Editing a minibinder against a copper resistance protein

Target, a copper resistance protein from Hyphomicrobiales: MGPPSSSSAPLPPPVSSAPRTQPSGHDHAARFAAGRPGDPKKPARQIDIEMREPDGKMVFTPDRIEVRRNEQVRFRIQNHGELDHEFMLVSAAESAAHQRMMEQHPDMAHDEPNGRTLAPGKTAELLWMFDKSGTYEFTCLIPGHREAGMTGSVTVKK

Starting binder and first template: QSPLELLLERFKSNPNYADAVEFYKKHGGTRRGNYELFKALAEMGFSPQEAVFLMILMKRLYKRQ

The two are predicted to dock like this:
Amino acid sequence: MGPPSSSSAPLPPPVSSAPRTQPSGHDHAARFAAGRPGDPKKPARQIDIEMREPDGKMVFTPDRIEVRRNEQVRFRIQNHGELDHEFMLVSAAESAAHQRMMEQHPDMAHDEPNGRTLAPGKTAELLWMFDKSGTYEFTCLIPGHREAGMTGSVTVKK
Amino acid sequence: QSPLELLLERFKSNPNYADAVEFYKKHGGTRRGNYELFKALAEMGFSPQEAVFLMILMKRLYKRQ
Repeated sequence: MGPPSSSSAPLPPPVSSAPRTQPSGHDHAARFAAGRPGDPKKPARQIDIEMREPDGKMVFTPDRIEVRRNEQVRFRIQNHGELDHEFMLVSAAESAAHQRMMEQHPDMAHDEPNGRTLAPGKTAELLWMFDKSGTYEFTCLIPGHREAGMTGSVTVKK
Repeated sequence: QSPLELLLERFKSNPNYADAVEFYKKHGGTRRGNYELFKALAEMGFSPQEAVFLMILMKRLYKRQ
């Protein structure tokens, strides 16, 4: 049978079956330099990251990791410090933009797919697919914290 | 004297010390309060590392929940 021609006039689209396409106000089509959110149904390499505050410094341990392009990683992040910290997967350009936003709007909640905010003593997981080779950061963008040392690097090998 | 004790002494001798502590007691723990305290410590002449460490010390000394 041919395409629908003018049936739009007499009948609206049938909506009597399940309206299962209820609005996902959660459009996750956002683009990130470091890759994209992972698929929980696929295997992932676990990488443990600790946040610590030794002697006036703030550090991730480890602060350098290597992954392969198209590798899925489950970061397990633990805040062993006394202050809130972020783990944000970003390029340098995204980092600068995010830091500027936080300086202008410090009390806005930033619930981003590419990062986690952890209160002291908390653990969080971030599942990420590194589908673009390059060098990226994981960093805390709470003002002052990157300057105190709270940054690390991800190298995504070809 | 340890570098940490010297830092604390510098902080306690600053003319704005009492105001910074009072601000922490009133507003510490929120994202805005912590940001404003960090800025105030920078204006008092502390580096980012020193300011963050002082914020940790104030949390320990004046215990916020």

All structures and outcomes here are computed predictions, and none has been confirmed by experiment.

1. Do I to V at position 56 and R to I at position 60 weaken the binder? Prediction: yes, binding is weaker. In the template's fourth helix, I56 rests against target E53 and L83, and R60 forms a salt bridge with target E82. The candidate cannot be placed reliably; the shorter side chain or the lost charge could be responsible.

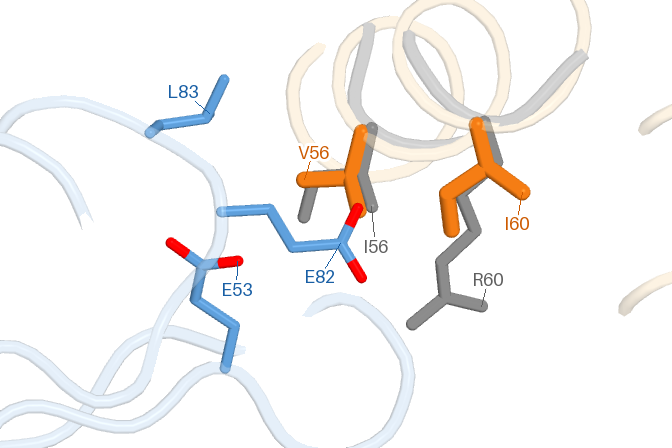
I to V at 56 and R to I at 60, overlaid on the earlier pose by target E53, E82 and L83, with old side chains gray, new ones orange and target residues blue. Here and below, any dashes link polar atoms that lie close in one sampled model; the text counts only contacts that most of the models share.

2. With Y to R at position 35 and R to S at position 60, is the candidate a poorer binder than the template? Prediction: yes, far poorer. Binder Y35, in the third helix, hydrogen-bonds to the backbone of target E103 and touches target P106 and P143. No dependable pose emerges, perhaps because both the ring and the salt bridge are gone.

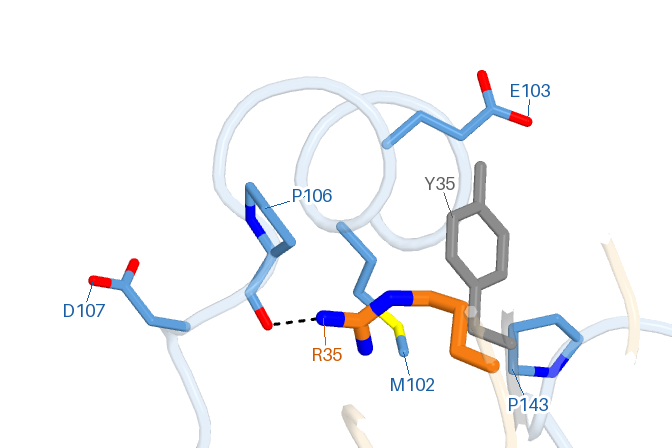
Y to R at 35, with target M102, E103, P106, D107 and P143.

3. Better, worse or tie: which tag fits F to R at position 38 with F to Y at position 53? Prediction: worse. Binder F38 covers target P143 and G144, while binder F53 lies over target D55 and G56. The new pose is uncertain, though arginine plausibly suits a proline and glycine surface poorly.

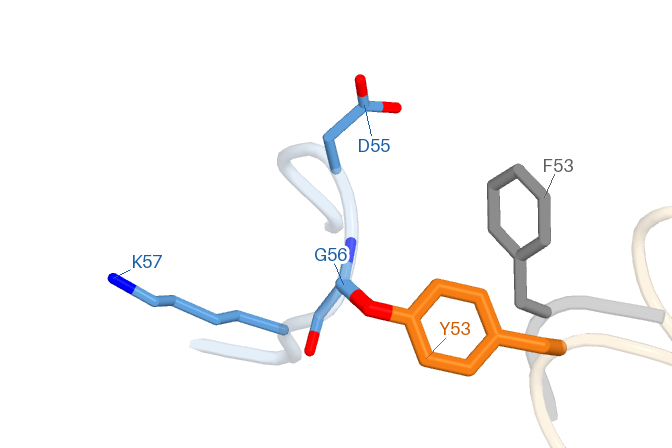
F to Y at 53, with target D55, G56 and K57.

4. Could you say whether the binder attaches better after D to E at position 19 and E to D at position 50? Prediction: yes, it attaches better, and this becomes the template. Neither position holds a steady target contact, before or after. Binder F53 gains target K57 and binder R31 loses its salt bridge with target E86, which hardly explains the gain.

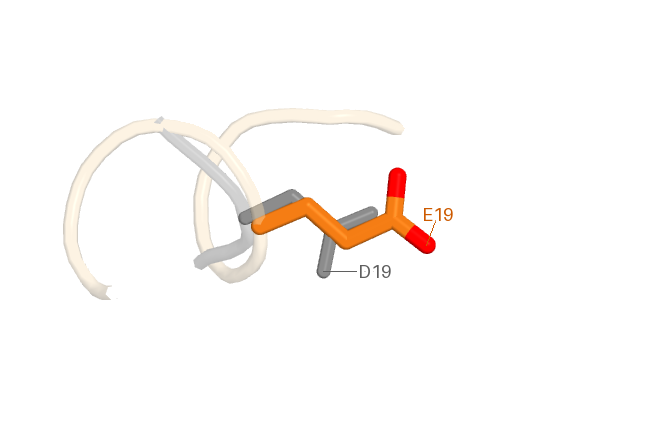
D to E at 19, with no target residue near enough to draw.

5. Is F to L at position 38 with K to R at position 59 worth synthesizing for tighter binding? Prediction: no, it probably binds worse. Binder R59 keeps the lysine's hydrogen bond to the backbone of target E82, and R31 regains its bridge. Binder L38, however, reaches target P143 but no longer G144, so leucine may be too small.

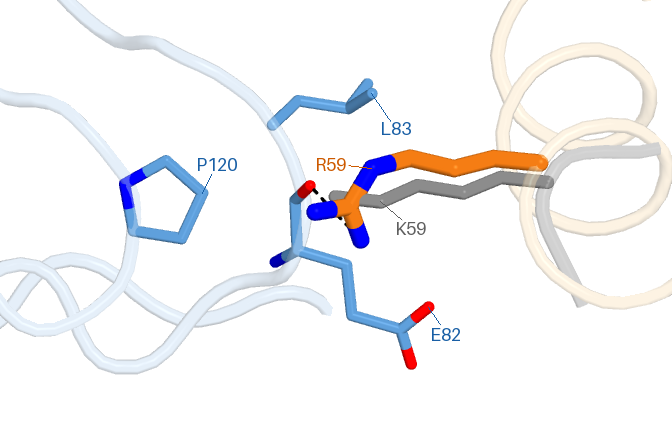
K to R at 59, with target E82, L83 and P120.

6. Does changing F to V at both positions 38 and 53 weaken the binder? Prediction: yes, binding is weaker. Binder V38 only grazes target P143 and G144, and V53 keeps target G56 but loses K57. The R31 bridge returns, yet apparently cannot offset the lost coverage.

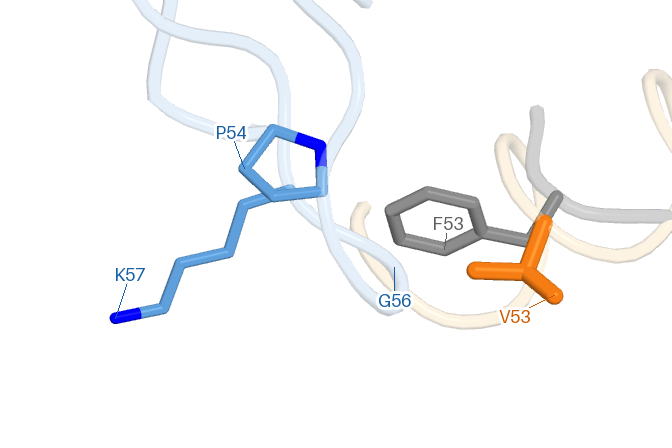
F to V at 53, with target P54, G56 and K57.

7. Do F to Y at position 38 and I to T at position 56 give a poorer binder than the template? Prediction: yes, much poorer. The pose is unresolved. Each edit brings a hydroxyl, which is costly to bury unpaired, to a nonpolar contact: by target P143 and L83, respectively.

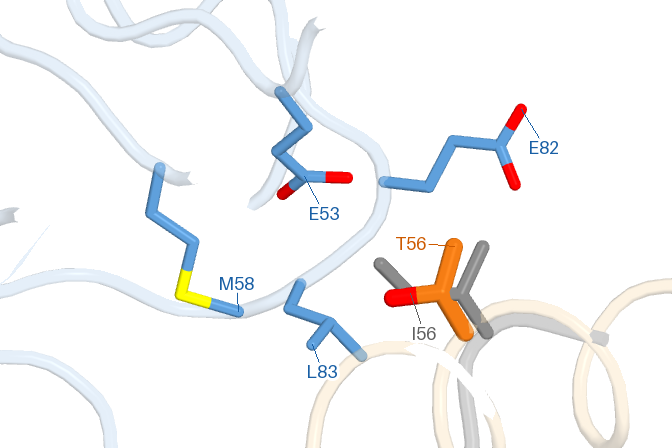
I to T at 56, with target E53, M58, E82 and L83.

8. How would you tag F to Y at position 38 with V to F at position 52: better, worse or tie? Prediction: worse, by a wide margin. Binder V52 nestles against target M58 and G144, where a ring may not fit. With no trustworthy pose and tyrosine again at 38, blame cannot be assigned.

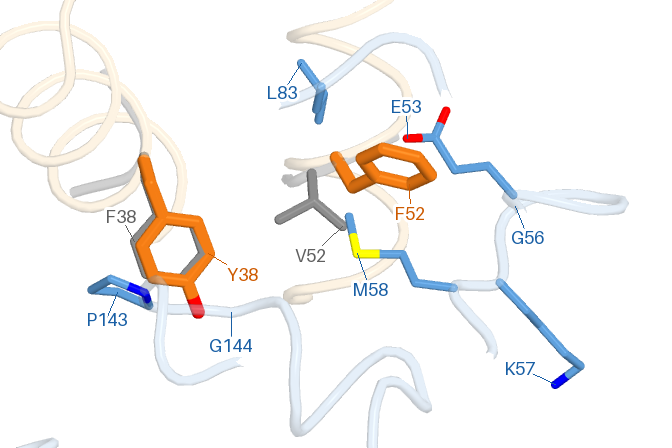
V to F at 52 and F to Y at 38, with target E53, G56, K57, M58, L83, P143 and G144.

9. After K to R at position 59 and R to E at position 60, does the binder attach better? Prediction: no, far less well. Both template residues engage target E82. The candidate finds no convincing placement, and repulsion between binder E60 and that glutamate is a likely contributor.

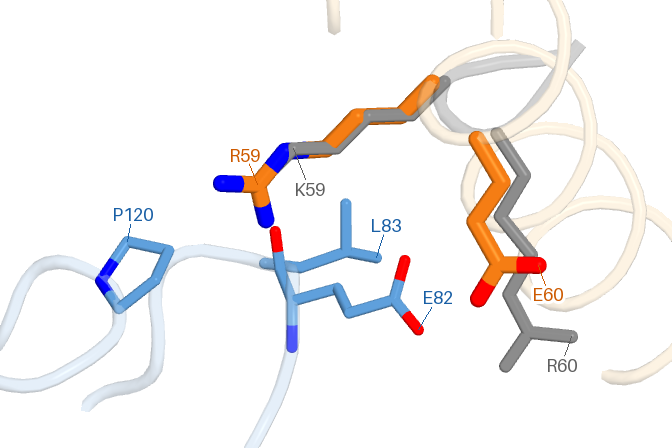
K to R at 59 and R to E at 60, overlaid on the earlier pose by target E82, L83 and P120.

10. For tighter binding, is F to W at position 38 with P to I at position 48 worth making? Prediction: yes, likely worth it, and it becomes the template. The pose shifts. Binder W38 keeps target G144 but leaves P143, and I48, in the fourth helix, extends proline's contact with target E147 to A148. Binder Q49 gains a hydrogen bond to the backbone of target D55, and the R31 bridge returns. Larger nonpolar side chains may seat the binder better, though neither edit is tested alone.

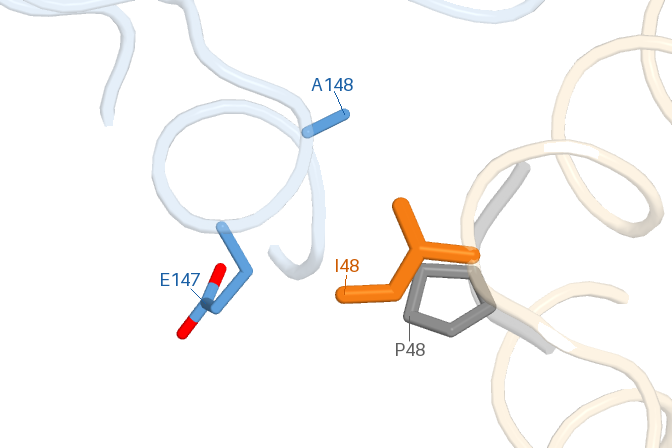
P to I at 48, with the old binder overlaid on the new pose by target E147 and A148.

11. Do R to S at position 32 and Q to P at position 49 weaken the binder? Prediction: yes, binding is weaker. Binder R32 leans on target D107; S32 hydrogen-bonds to it and touches target P106. Binder P49 still meets target G56 but loses the bond to D55. That loss, or the missing positive charge, may outweigh the new bonds.

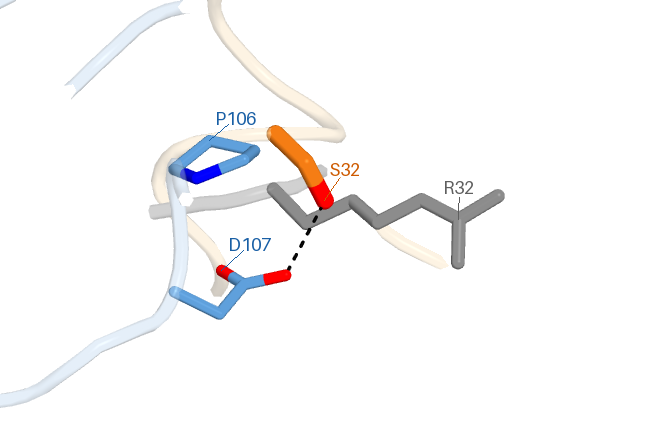
R to S at 32, with target P106 and D107.

12. Is the candidate with Q to L at position 49 and F to A at position 53 a poorer binder? Prediction: yes, considerably poorer. Both template residues grip the target loop at D55 and G56. No reliable pose results; leucine cannot supply glutamine's hydrogen bond, and alanine offers little surface.

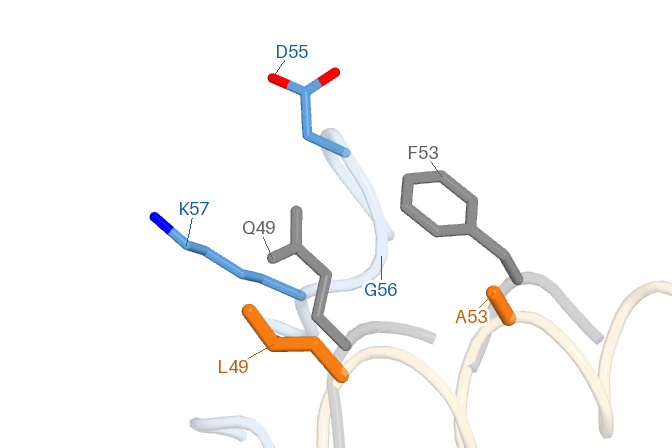
Q to L at 49 and F to A at 53, with target D55, G56 and K57.

13. Better, worse or tie for W to F at position 38 with I to V at position 56? Prediction: much worse. In a shifted pose, binder F38 covers target P143 and G144 again, but V56 scarcely reaches target E53, E82 and L83, all of which isoleucine contacts. This suggests that length matters at 56, although losing tryptophan may also count.

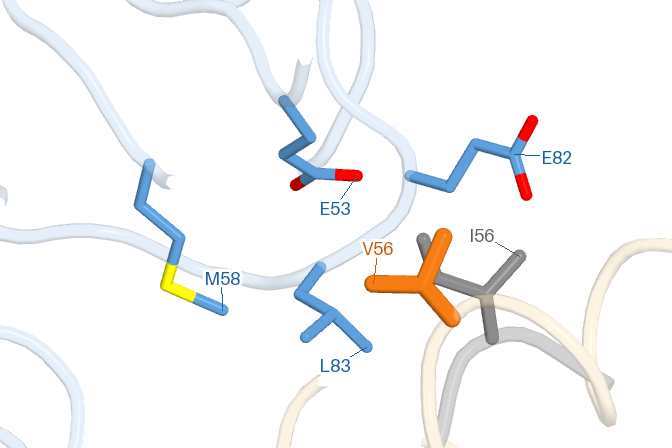
I to V at 56, with target E53, M58, E82 and L83.

14. Would you say the binder attaches better after Q to N at position 49 and I to D at position 56? Prediction: no, far less well. The placement is uncertain. Aspartate would put a negative charge near target E53 and E82, and the shorter asparagine might miss target D55.

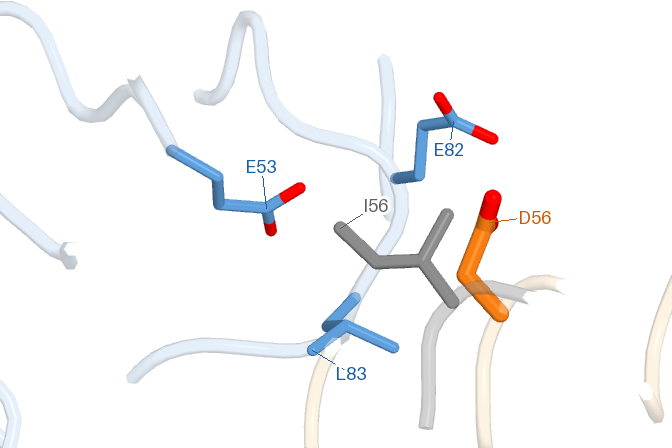
I to D at 56, overlaid on the earlier pose by target E53, E82 and L83.

15. Is R to E at position 32 with F to P at position 53 worth synthesizing for tighter binding? Prediction: no, it probably binds much worse. Binder E32 hardly meets target P106 and D107, P53 only brushes target G56, and binder Q49 and K59 lose their hydrogen bonds. Like charges may repel at D107, and proline may distort the fourth helix.

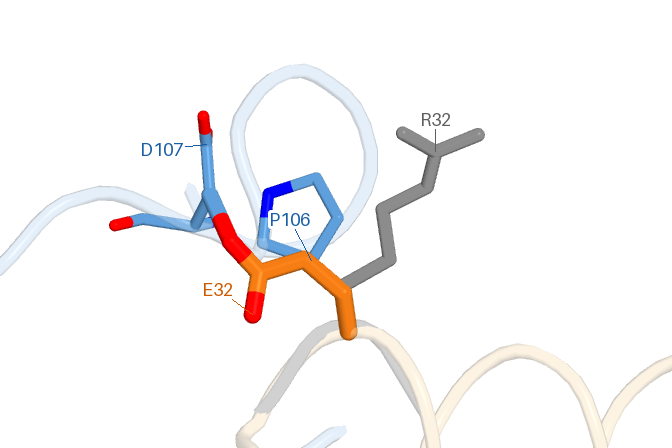
R to E at 32, with the old binder overlaid on the new pose by target P106 and D107.

16. Does F to A at position 53, alone, weaken the binder? Prediction: yes, binding is weaker. The ring's contacts with target D55 and G56 vanish, and alanine makes no lasting replacement. The drop is smaller than in candidate 12, implying that leucine at 49 adds harm there.

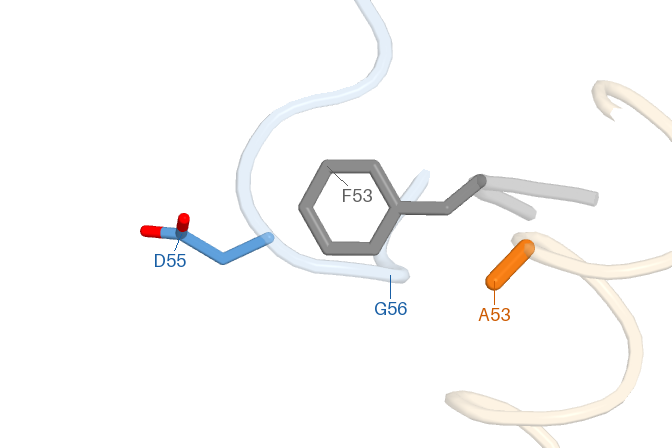
F to A at 53, with target D55 and G56.

17. Do H to Y at position 27 and A to V at position 51 yield a poorer binder? Prediction: no, a better one, and it becomes the template. Neither position steadily contacts the target in either design. The pose shifts and binder W38 gains target M58 and H145, so the benefit may be indirect.

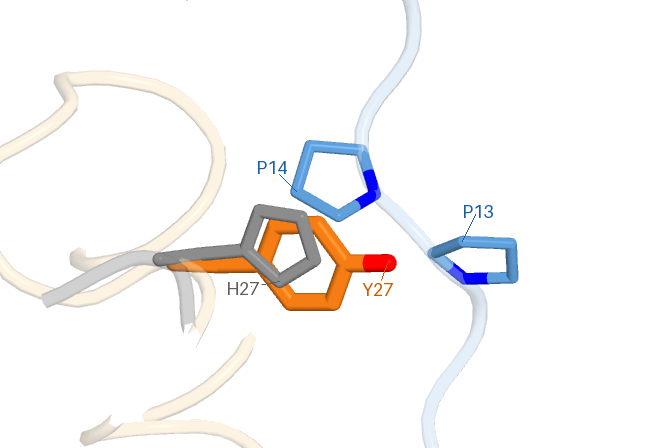
H to Y at 27, with the old binder overlaid on the new pose by target P13 and P14.

18. Which tag fits F to N at position 53: better, worse or tie? Prediction: better, and the edit is kept. Where phenylalanine lies over target D55 and G56, asparagine hydrogen-bonds to the backbone of G56; binder R31 also gains target I142. Glycine leaves its backbone accessible, so a polar partner plausibly suits it better than a ring.

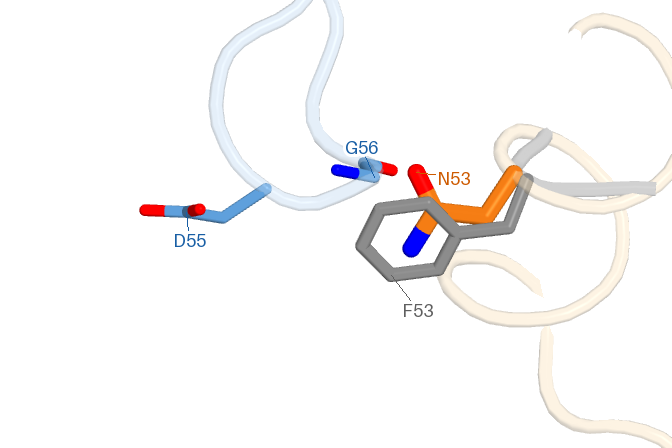
F to N at 53, with target D55 and G56.

Candidate 18 is the overall best, combining the edits of candidates 4, 10, 17 and 18. It is predicted to bind far better than the start, with a confidently modelled interface.

Final binder: QSPLELLLERFKSNPNYAEAVEFYKKYGGTRRGNYELWKALAEMGFSIQDVVNLMILMKRLYKRQ

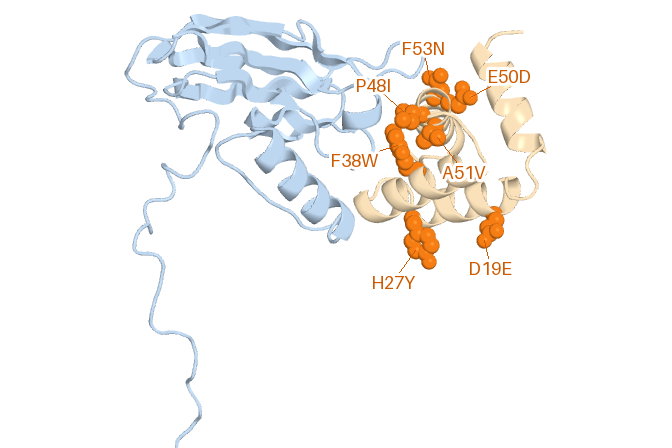
The final complex, with the target pale blue, the binder pale orange and side chains that differ from the start as orange spheres.

The predictions favor nonpolar contacts edged by polar ones. In the third helix, binder W38 supplies a large ring for target M58, G144 and H145, and Y35 another for target E103 and P143. In the fourth, binder I48 covers target E147 and A148, compact V52 meets target G56 and M58, and M55 and I56 meet target L83. Around these, the target's acidic residues appear to want positive partners: binder R31 at E86, R32 at D107, and K59 and R60 at E82. The target loop at G56 suits amides, binder Q49 and N53.

The predictions disfavor alanine at 53 and, on the less certain evidence of paired edits, smaller side chains at 38 or 56, acids at 32, 56 or 60, and proline at 49 or 53. They also favor keeping binder E19, Y27, D50 and V51, although none steadily touches the target.